This site on the YdhG-like domain-containing protein posed a problem of mixed chemistry: a binder had to lie across strands and loops where aromatic rings and small uncharged side chains sat among acidic and basic groups. All structures and binding outcomes described here were computed predictions, not measurements.

Target sequence: MAPVAKKTAKAKTTAKKAASKAAGTSESGKSASQLIDARIRELNGWRGETLSRMRELILEADPEIVEEWKWSNPVWSRNGIICTGESYKSHVKLTFARGASVPDPSKLFNSSLEGNMRRAIDIKEGEQVDARAFKTLIKAAVARNSSKS

Starting minibinder, 72 residues: NPNLTPGEAERKRKTNERLFREHEAKETEIERRGKEPAARAGSDPAAARLADELDDEKERESDSFLAANEDN

Folding the sequences together gives this model.
């Protein structure tokens, strides 16, 4: 009698956990978007406001960009990683996985300039990234990923 | 990579898994070293500088990991 009850409870728990992973939910039961929400709230202050603003611009540039949670950080993807969002004491860093091959006429990349493939944007307190230029950069990064599929 | 044999793909997967585990271990250690300085940073300038240095170390570790993981 006990094996049946344990099997039923175990199977239900396993199915719920598997379904959560299939939907992009972490082992904590939160989706990637919920984890990003929580990170922004945890940062609380200029870094949270900055990360939140850049997130909005990313999704405005291309509503089909998917939010992921990798390496304990926000990741935005479409046909591969577009960029990641890291927060440090002095800056928020957006790293573009294929930034070296993405046109950047507005010179937004200001970090990781020696990378073979990566480029980054470090945003310090009080700095404003031009919204139109940034959305153009995101669209260019999406186009770069799409040209390889 | 479409040109990898099954053996090459498995070795690459194991390499990436090892790199991630090593990265997690380094981040955990940096965070462990940073707890006390962070708690004292508001009242102790030396603790504040150490907390800043550890944050820079975390960024360098992340950059190194991402560079090693570029194929993903």
């Amino acid at each position: 009698m006990a094996p049946v009850a344990k099997k039923t409870a175990k199977a239900k728990t396993t199915a719920k956990k598997a379904a959560s992973k299939a939907a992009g939910t972490s082992e904590s039961g939160k989706s990637a978007s919920q984890l990003i929400d929580a990170r922004i709230r945890e940062l609380n202050g200029w870094r949270g406001e900055t990360l939140s603003r850049m997130r909005e611009l990313i999704l405005e540039a291309d509503p089909e960009i998917v939010e992921e949670w990798k390496w304990s950080n926000p990741v935005w993807s479409r046909n591969g990683i577009i960029c990641t969002g890291e927060s440090y004491k002095s800056h928020v860093k957006l790293t573009f996985a294929r930034g070296a091959s993405v046109p950047d006429p507005s010179k937004l990349f200001n970090s990781s300039l020696e990378g073979n493939m990566r480029r980054a944007i470090d945003i310090k307190e009080g700095e404003q990234v031009d919204a139109r230029a940034f959305k153009t950069l995101i669209k260019a990064a999406v186009a770069r990923n799409s040209s390889k599929s | 990579n479409p040109n990898l044999t099954p053996g090459e793909a498995e070795r690459k997967r194991k390499t990436n898994e090892r790199l991630f585990r090593e990265h997690e271990a380094k981040e955990t250690e940096i965070e462990r070293r940073g707890k006390e300085p962070a708690a004292r940073a508001g009242s102790d300038p030396a603790a504040a500088r150490l907390a800043d240095e550890l944050d820079d170390e975390k960024e360098r570790e992340s950059d190194s990991f991402l560079a090693a993981n570029e194929d993903n």

The starting binder made most of its contacts through helix 2, with helix 1 reaching target Trp71. Each step was built on and compared with the baseline, the best design up to that point.

Glu70Phe, in helix 2, was superior by the score and became the baseline. The glutamate had rested against target Met117 and formed a salt bridge with Arg118. The phenyl ring instead met target Trp71, Ile81, Thr84, Thr95, Ala97 and Arg118. Covering this largely uncharged patch was probably worth more than the ion pair it displaced.

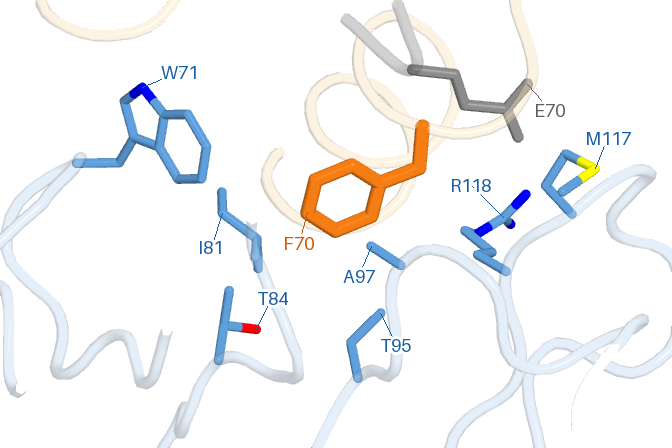
Glu70Phe is shown with target Trp71, Ile81, Ala97 and Arg118, the old side chain in gray, the new in orange and target residues in blue. Here and below, any dashes link polar atoms that lie close in one sampled model; the text goes by what most predictions agree on, which may be fewer bonds.

Phe20Ala with Glu27Lys also scored as superior, and both helix 1 mutations were carried forward. Alanine gave up most of the contact with target Trp71, while lysine, replacing an unengaged glutamate, hydrogen-bonded to that residue's backbone. Binder His23 and Glu24 also settled against the tryptophan, with Glu24 bonding to the backbone of target Ser72. The helix may have seated better, though neither mutation could be credited alone.

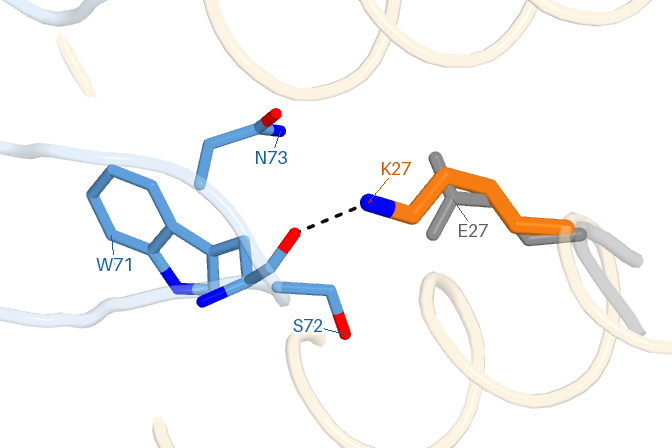
Glu27Lys is shown beside target Trp71, Ser72 and Asn73.

Asp63Tyr and Ala67Ser gave a design far inferior by the score. In helix 2, Asp63 had formed a salt bridge with target Arg118, and Ala67 had grazed the same arginine. Neither replacement held a steady contact, and the binder shifted on the target. A bulky ring at position 63 may have been hard to accommodate.

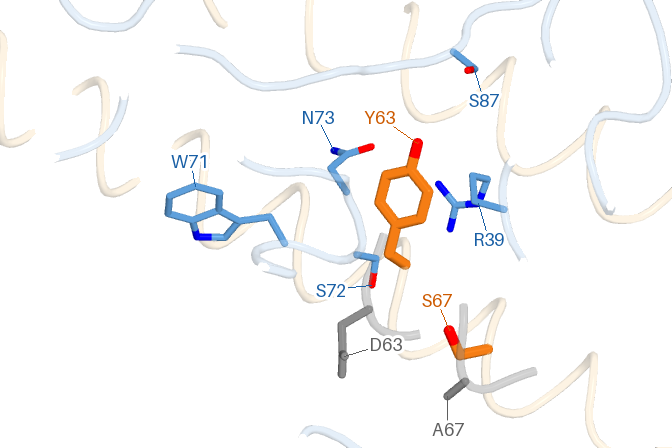
Asp63Tyr and Ala67Ser are shown with target Arg39, Trp71, Ser72, Asn73 and Ser87, the old binder overlaid on the new pose.

The combination of Pro2Thr, Glu24Phe and Ala67Trp scored as inferior. Binder Glu24 had lain against target Trp71 and hydrogen-bonded to Ser72, whereas phenylalanine only brushed the serine. Binder His23 also left the tryptophan. The new Trp67 scarcely reached target Arg118, and binder loop position 2 stayed unengaged, so the losses along helix 1 seemed the likeliest cause.

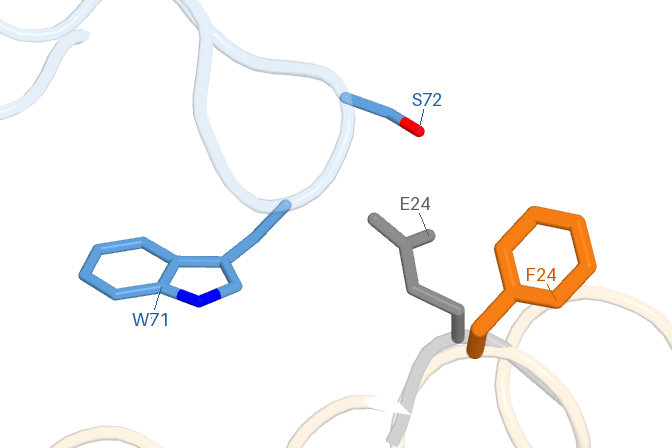
Glu24Phe is shown beside target Trp71 and Ser72.

Pro37Ala left the score essentially unchanged and was not kept. Neither side chain at this helix 1 position made steady contact with the target. Elsewhere, binder Asp52 gained packing against target Lys89 and binder His23 lost it against target Trp71.

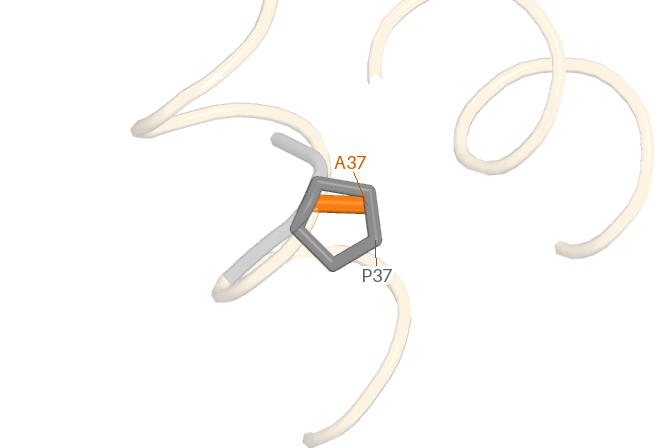
Pro37Ala is shown with no target residue near enough to draw.

By the score, Phe65Leu with Phe70Tyr was inferior. Leucine still reached target Trp71 from helix 2, but tyrosine lacked the contacts that Phe70 had made with target Thr84 and Thr95. The added hydroxyl may have suited that patch poorly, or leucine may have covered the tryptophan less well than a ring.

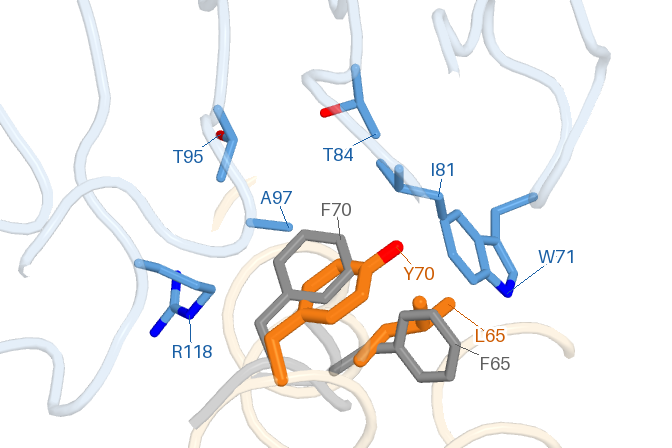
Phe70Tyr and Phe65Leu are shown with target Trp71, Ile81, Thr84, Thr95, Ala97 and Arg118.

Glu24Met, Asn69Tyr and Asp71Ala together were superior by the score, and all three entered the baseline. Tyr69 in helix 2 lay against target Trp71, which asparagine had only skimmed, and Met24 kept its contact with that ring while giving up the hydrogen bonds to target Ser72. Binder Ala71 shed the aspartate's bonds to target Met117 and Arg118, and binder Phe70 drew back to target Ile81 and Ala97. Better enclosure of the tryptophan plausibly outweighed these losses, although no mutation was isolated.

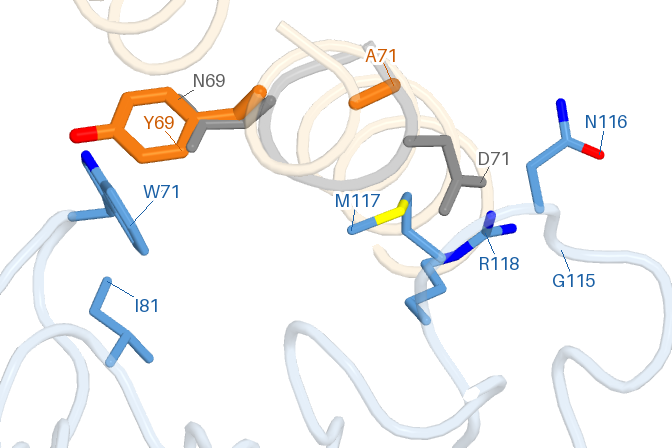
Asp71Ala and Asn69Tyr are shown with target Trp71, Ile81 and Gly115 through Arg118.

Arg33Leu, Glu61Leu and Leu66His scored about level with the new baseline and were set aside. Binder positions 33 and 61 had no lasting contacts before or after. His66 in helix 2 retained the leucine's contact with target Thr95 but lost target Trp71, which binder Phe70 regained, perhaps in compensation.

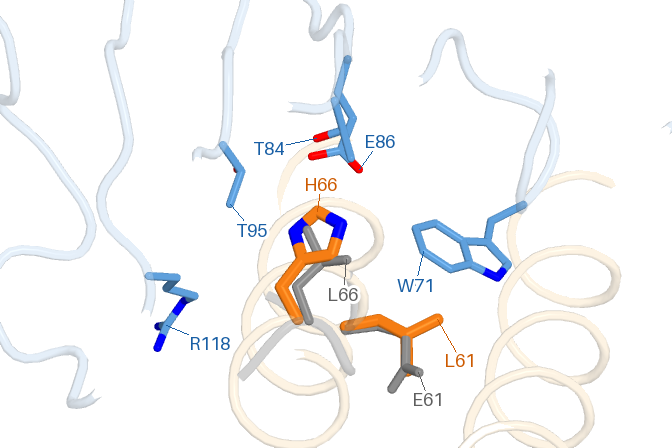
Leu66His and Glu61Leu are shown with target Trp71, Thr84, Glu86, Thr95 and Arg118.

Glu59Lys, Phe65Ser and Phe70Arg made the design far inferior by the score. Glu59, in helix 2, had leaned on target Tyr88, hydrogen-bonded to His91 and paired with Lys93, while the two phenylalanines had covered target Trp71, Ile81 and Ala97. The variant could not be placed reliably, so its contacts were unknown. Removing both rings and bringing positive charge near target Lys93 and Arg118 could each have contributed.

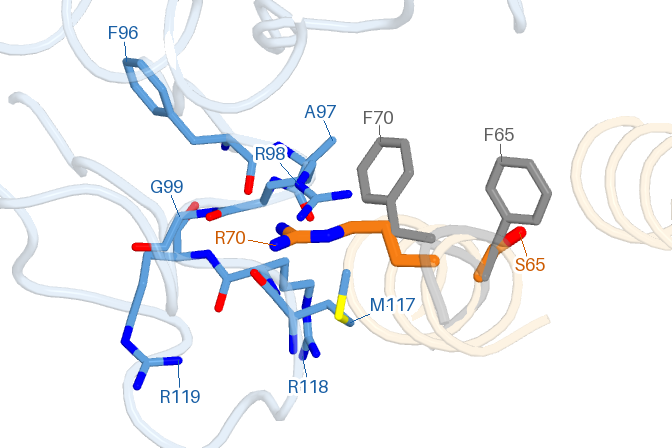
Phe70Arg and Phe65Ser are overlaid on the earlier design's pose, near target Phe96 through Gly99 and Met117 through Arg119.

The step comprising Lys27Asn, Ala51Leu and Phe65Tyr scored as inferior by a wide margin. The shorter Asn27 lost the lysine's hydrogen bond to the backbone of target Trp71. Tyr65 stayed against that tryptophan and added a hydrogen bond, while Leu51, like alanine, hardly reached target Lys89. The lost backbone bond and the extra hydroxyl were both possible causes.

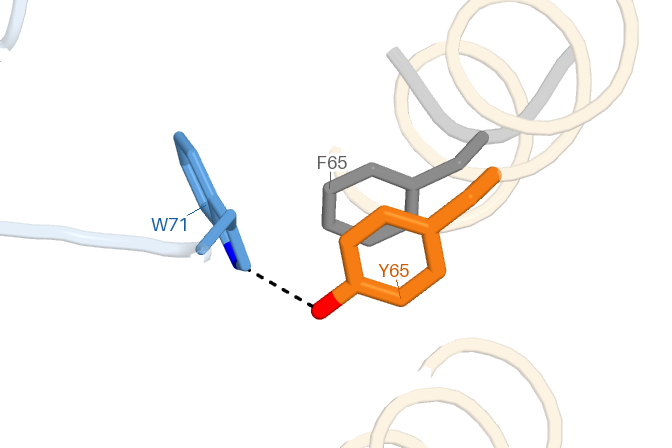
Phe65Tyr is shown beside target Trp71.

Arg33Leu alone made no appreciable difference to the score and was not retained. This helix 1 position engaged no target residue in either form, so its charge appeared unimportant to the interface.

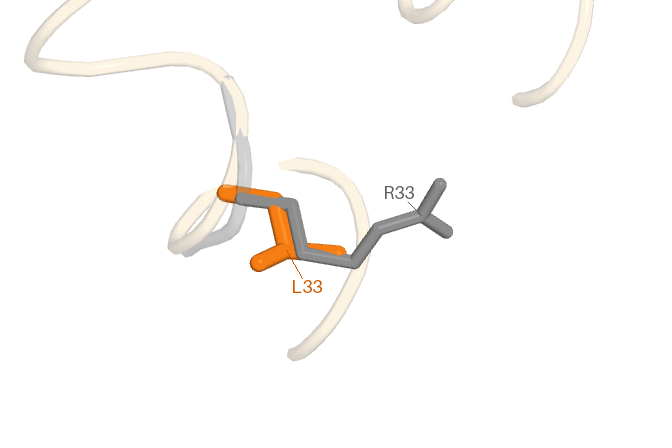
Arg33Leu is shown without target residues, none being close enough.

With Glu59Val, the design was far inferior by the score. The glutamate had contacted target Tyr88, His91 and Lys93, and without it no dependable arrangement of the complex emerged. This single mutation showed how sensitive position 59 was. Short, branched valine offered no side-chain hydrogen bonds and presumably could not reach those partners.

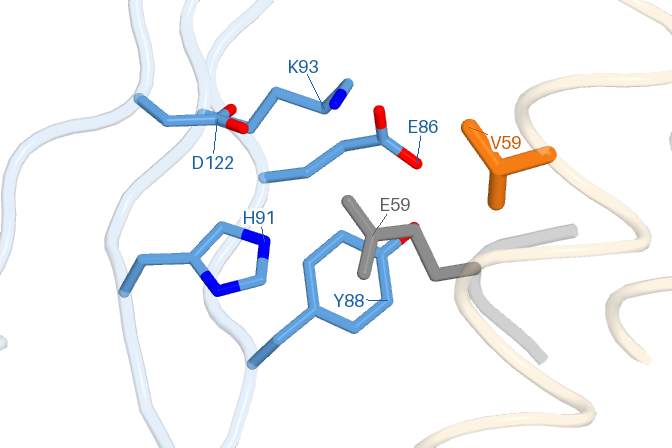
Glu59Val is overlaid on the earlier design's pose, with target Glu86, Tyr88, His91, Lys93 and Asp122.

Asp55Ile with Glu59Asn likewise scored as greatly inferior. Asp55, a helical turn from Glu59, had rested on target Tyr88 and Lys89 and bonded to the lysine's backbone. Isoleucine held no steady contact, and the binder adopted a different pose in which Asn59 bonded to target Arg118. The two acids had probably helped keep helix 2 in register.

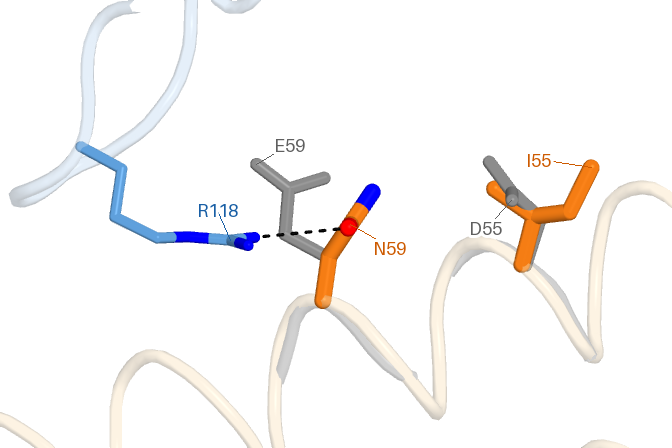
Glu59Asn and Asp55Ile are shown with target Arg118, the old binder overlaid on the new pose.

Pro2Val, Asp55Gln and Glu59Trp produced a design far inferior by the score. Gln55 lost the aspartate's contacts. Trp59 lay against target Tyr88 and Lys89 and bonded to the backbone of Ser87, leaving His91 and Lys93. The links from binder Asp52 to target Lys89 and from binder Ser62 to target Glu86 also broke, suggesting disruption of the wider polar network. Binder position 2 merely moved from target Ser149 to Lys148.

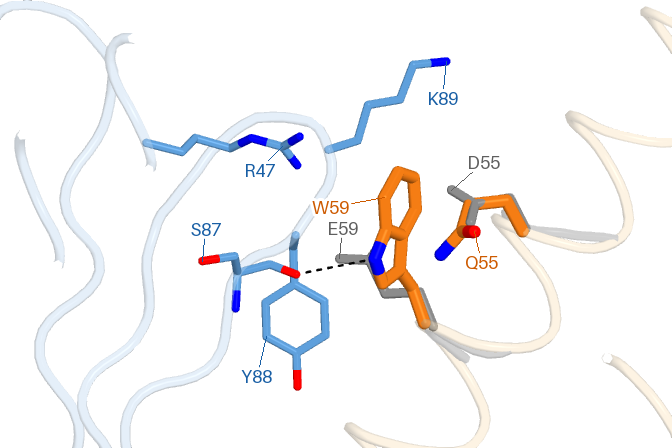
Glu59Trp and Asp55Gln are shown with target Arg47, Ser87, Tyr88 and Lys89, the old binder overlaid on the new pose.

Ala20Glu was on a par with the baseline by the score and was not adopted. Where alanine had made only glancing contact from helix 1, glutamate lay against target Trp71 and hydrogen-bonded to it. The cost of partly removing a carboxylate from water may have offset the gain.

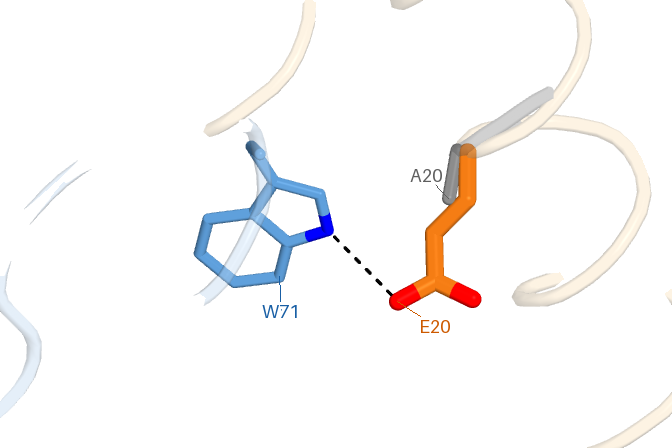
Ala20Glu is shown beside target Trp71.

Asp52Glu with Glu59His also scored about even, leaving the baseline in place. Glu52 still touched target Lys89 but lost the salt bridge. His59 kept contact with target Tyr88 and His91 and hydrogen-bonded to Lys93. A negative charge at position 59 thus seemed dispensable when a polar side chain reached the same partners.

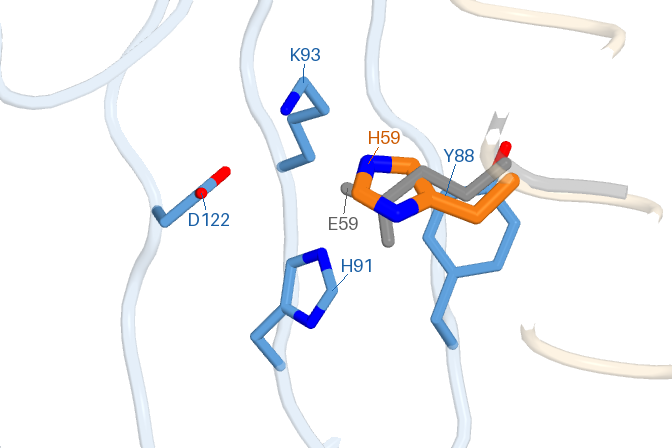
Glu59His is shown with target Tyr88, His91, Lys93 and Asp122.

After Asn16Ser and Asp63Asn, the score was much the same, and neither was kept. Position 16 in helix 1 remained unengaged. Asn63 gave up the hydrogen bond to target Ser112 and the salt bridge to Arg118, but also removed a negative charge close to target Glu114. These effects may have cancelled, and the lost salt bridge alone seemed unlikely to explain the earlier Asp63Tyr variant.

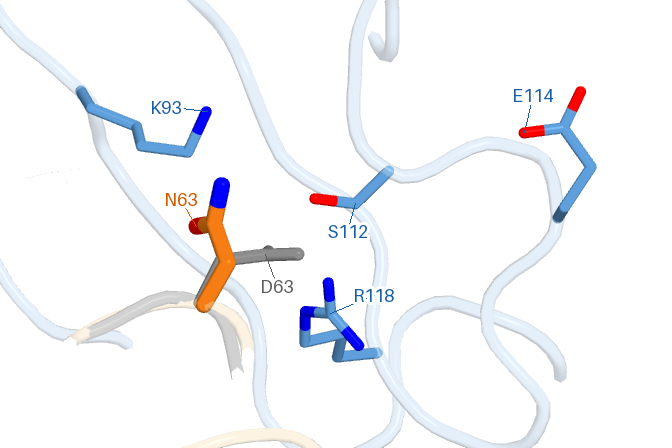
Asp63Asn is shown with target Lys93, Ser112, Glu114 and Arg118.

Ala67Tyr was neither superior nor inferior by the score, so alanine stayed. The ring preserved contact with target Arg118 and extended to Gly115. This edge of the interface apparently had room for bulk without rewarding it.

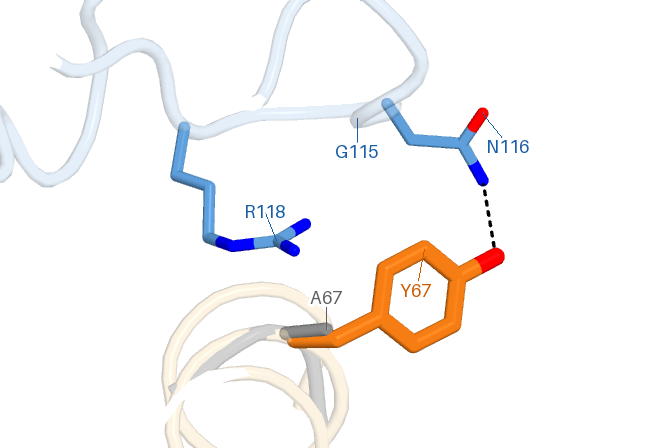
Ala67Tyr is shown with target Gly115, Asn116 and Arg118.

Lys27His, Glu59Trp and Phe70Val together scored as inferior. His27 touched target Ser72 in place of bonding to the Trp71 backbone. Trp59 rested on target Tyr88 and Lys93 without the glutamate's polar bonds, and Val70 kept target Ala97 but exchanged Ile81 for Met117. Any of these losses could have contributed.

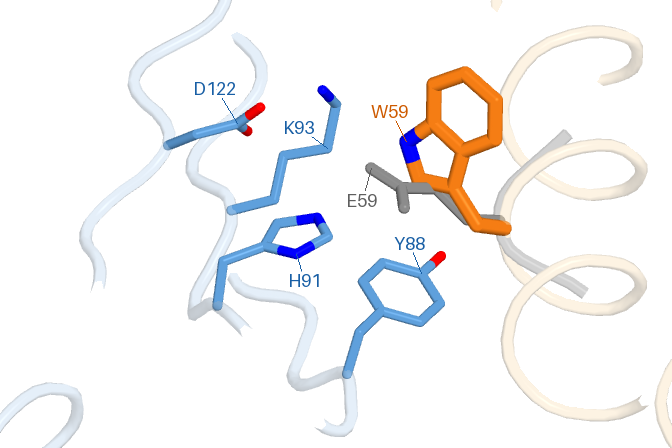
Glu59Trp is shown with target Tyr88, His91, Lys93 and Asp122.

The best design overall carried Phe20Ala, Glu24Met, Glu27Lys, Asn69Tyr, Glu70Phe and Asp71Ala. It was far superior to the start by the score, and its interface was predicted with confidence.

Final sequence: NPNLTPGEAERKRKTNERLAREHMAKKTEIERRGKEPAARAGSDPAAARLADELDDEKERESDSFLAAYFAN

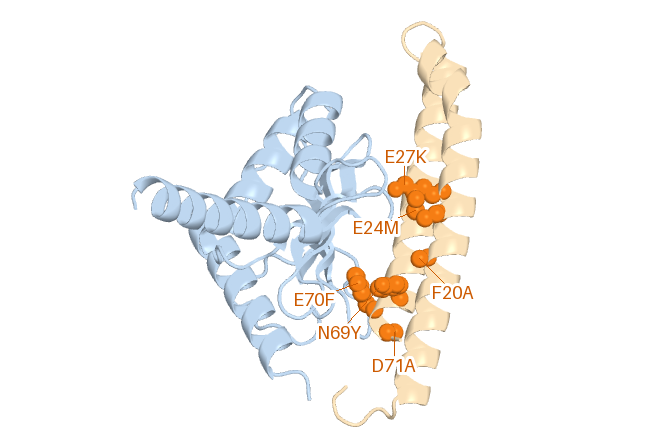
The whole final complex is shown with the target pale blue, the binder pale orange and side chains differing from the start as orange spheres.

For this target, the predictions favored a polar anchor combined with largely nonpolar cover around target Trp71. The anchor centred on binder Glu59, facing target Tyr88, His91 and Lys93, with binder Asp55 holding the backbone of target Lys89. Histidine was the only substitute tolerated at position 59. Valine there was highly unfavorable, and every combination containing lysine, asparagine or tryptophan at 59, or replacing Asp55, was inferior.

For the cover, the predictions favored binder Phe70 against target Ile81 and Ala97. They also favored binder Met24, Phe65 and Tyr69 around target Trp71, with binder Lys27 bonding to its backbone, although that evidence came from combined mutations. Binder positions 33 and 37 appeared indifferent to the changes tried, and extra contacts from 20 or 67 brought no gain. The changes to avoid, by these predictions, were those that broke the polar anchor and, less certainly, those that replaced Lys27, Phe65 or Phe70 or put a bulky ring at position 63.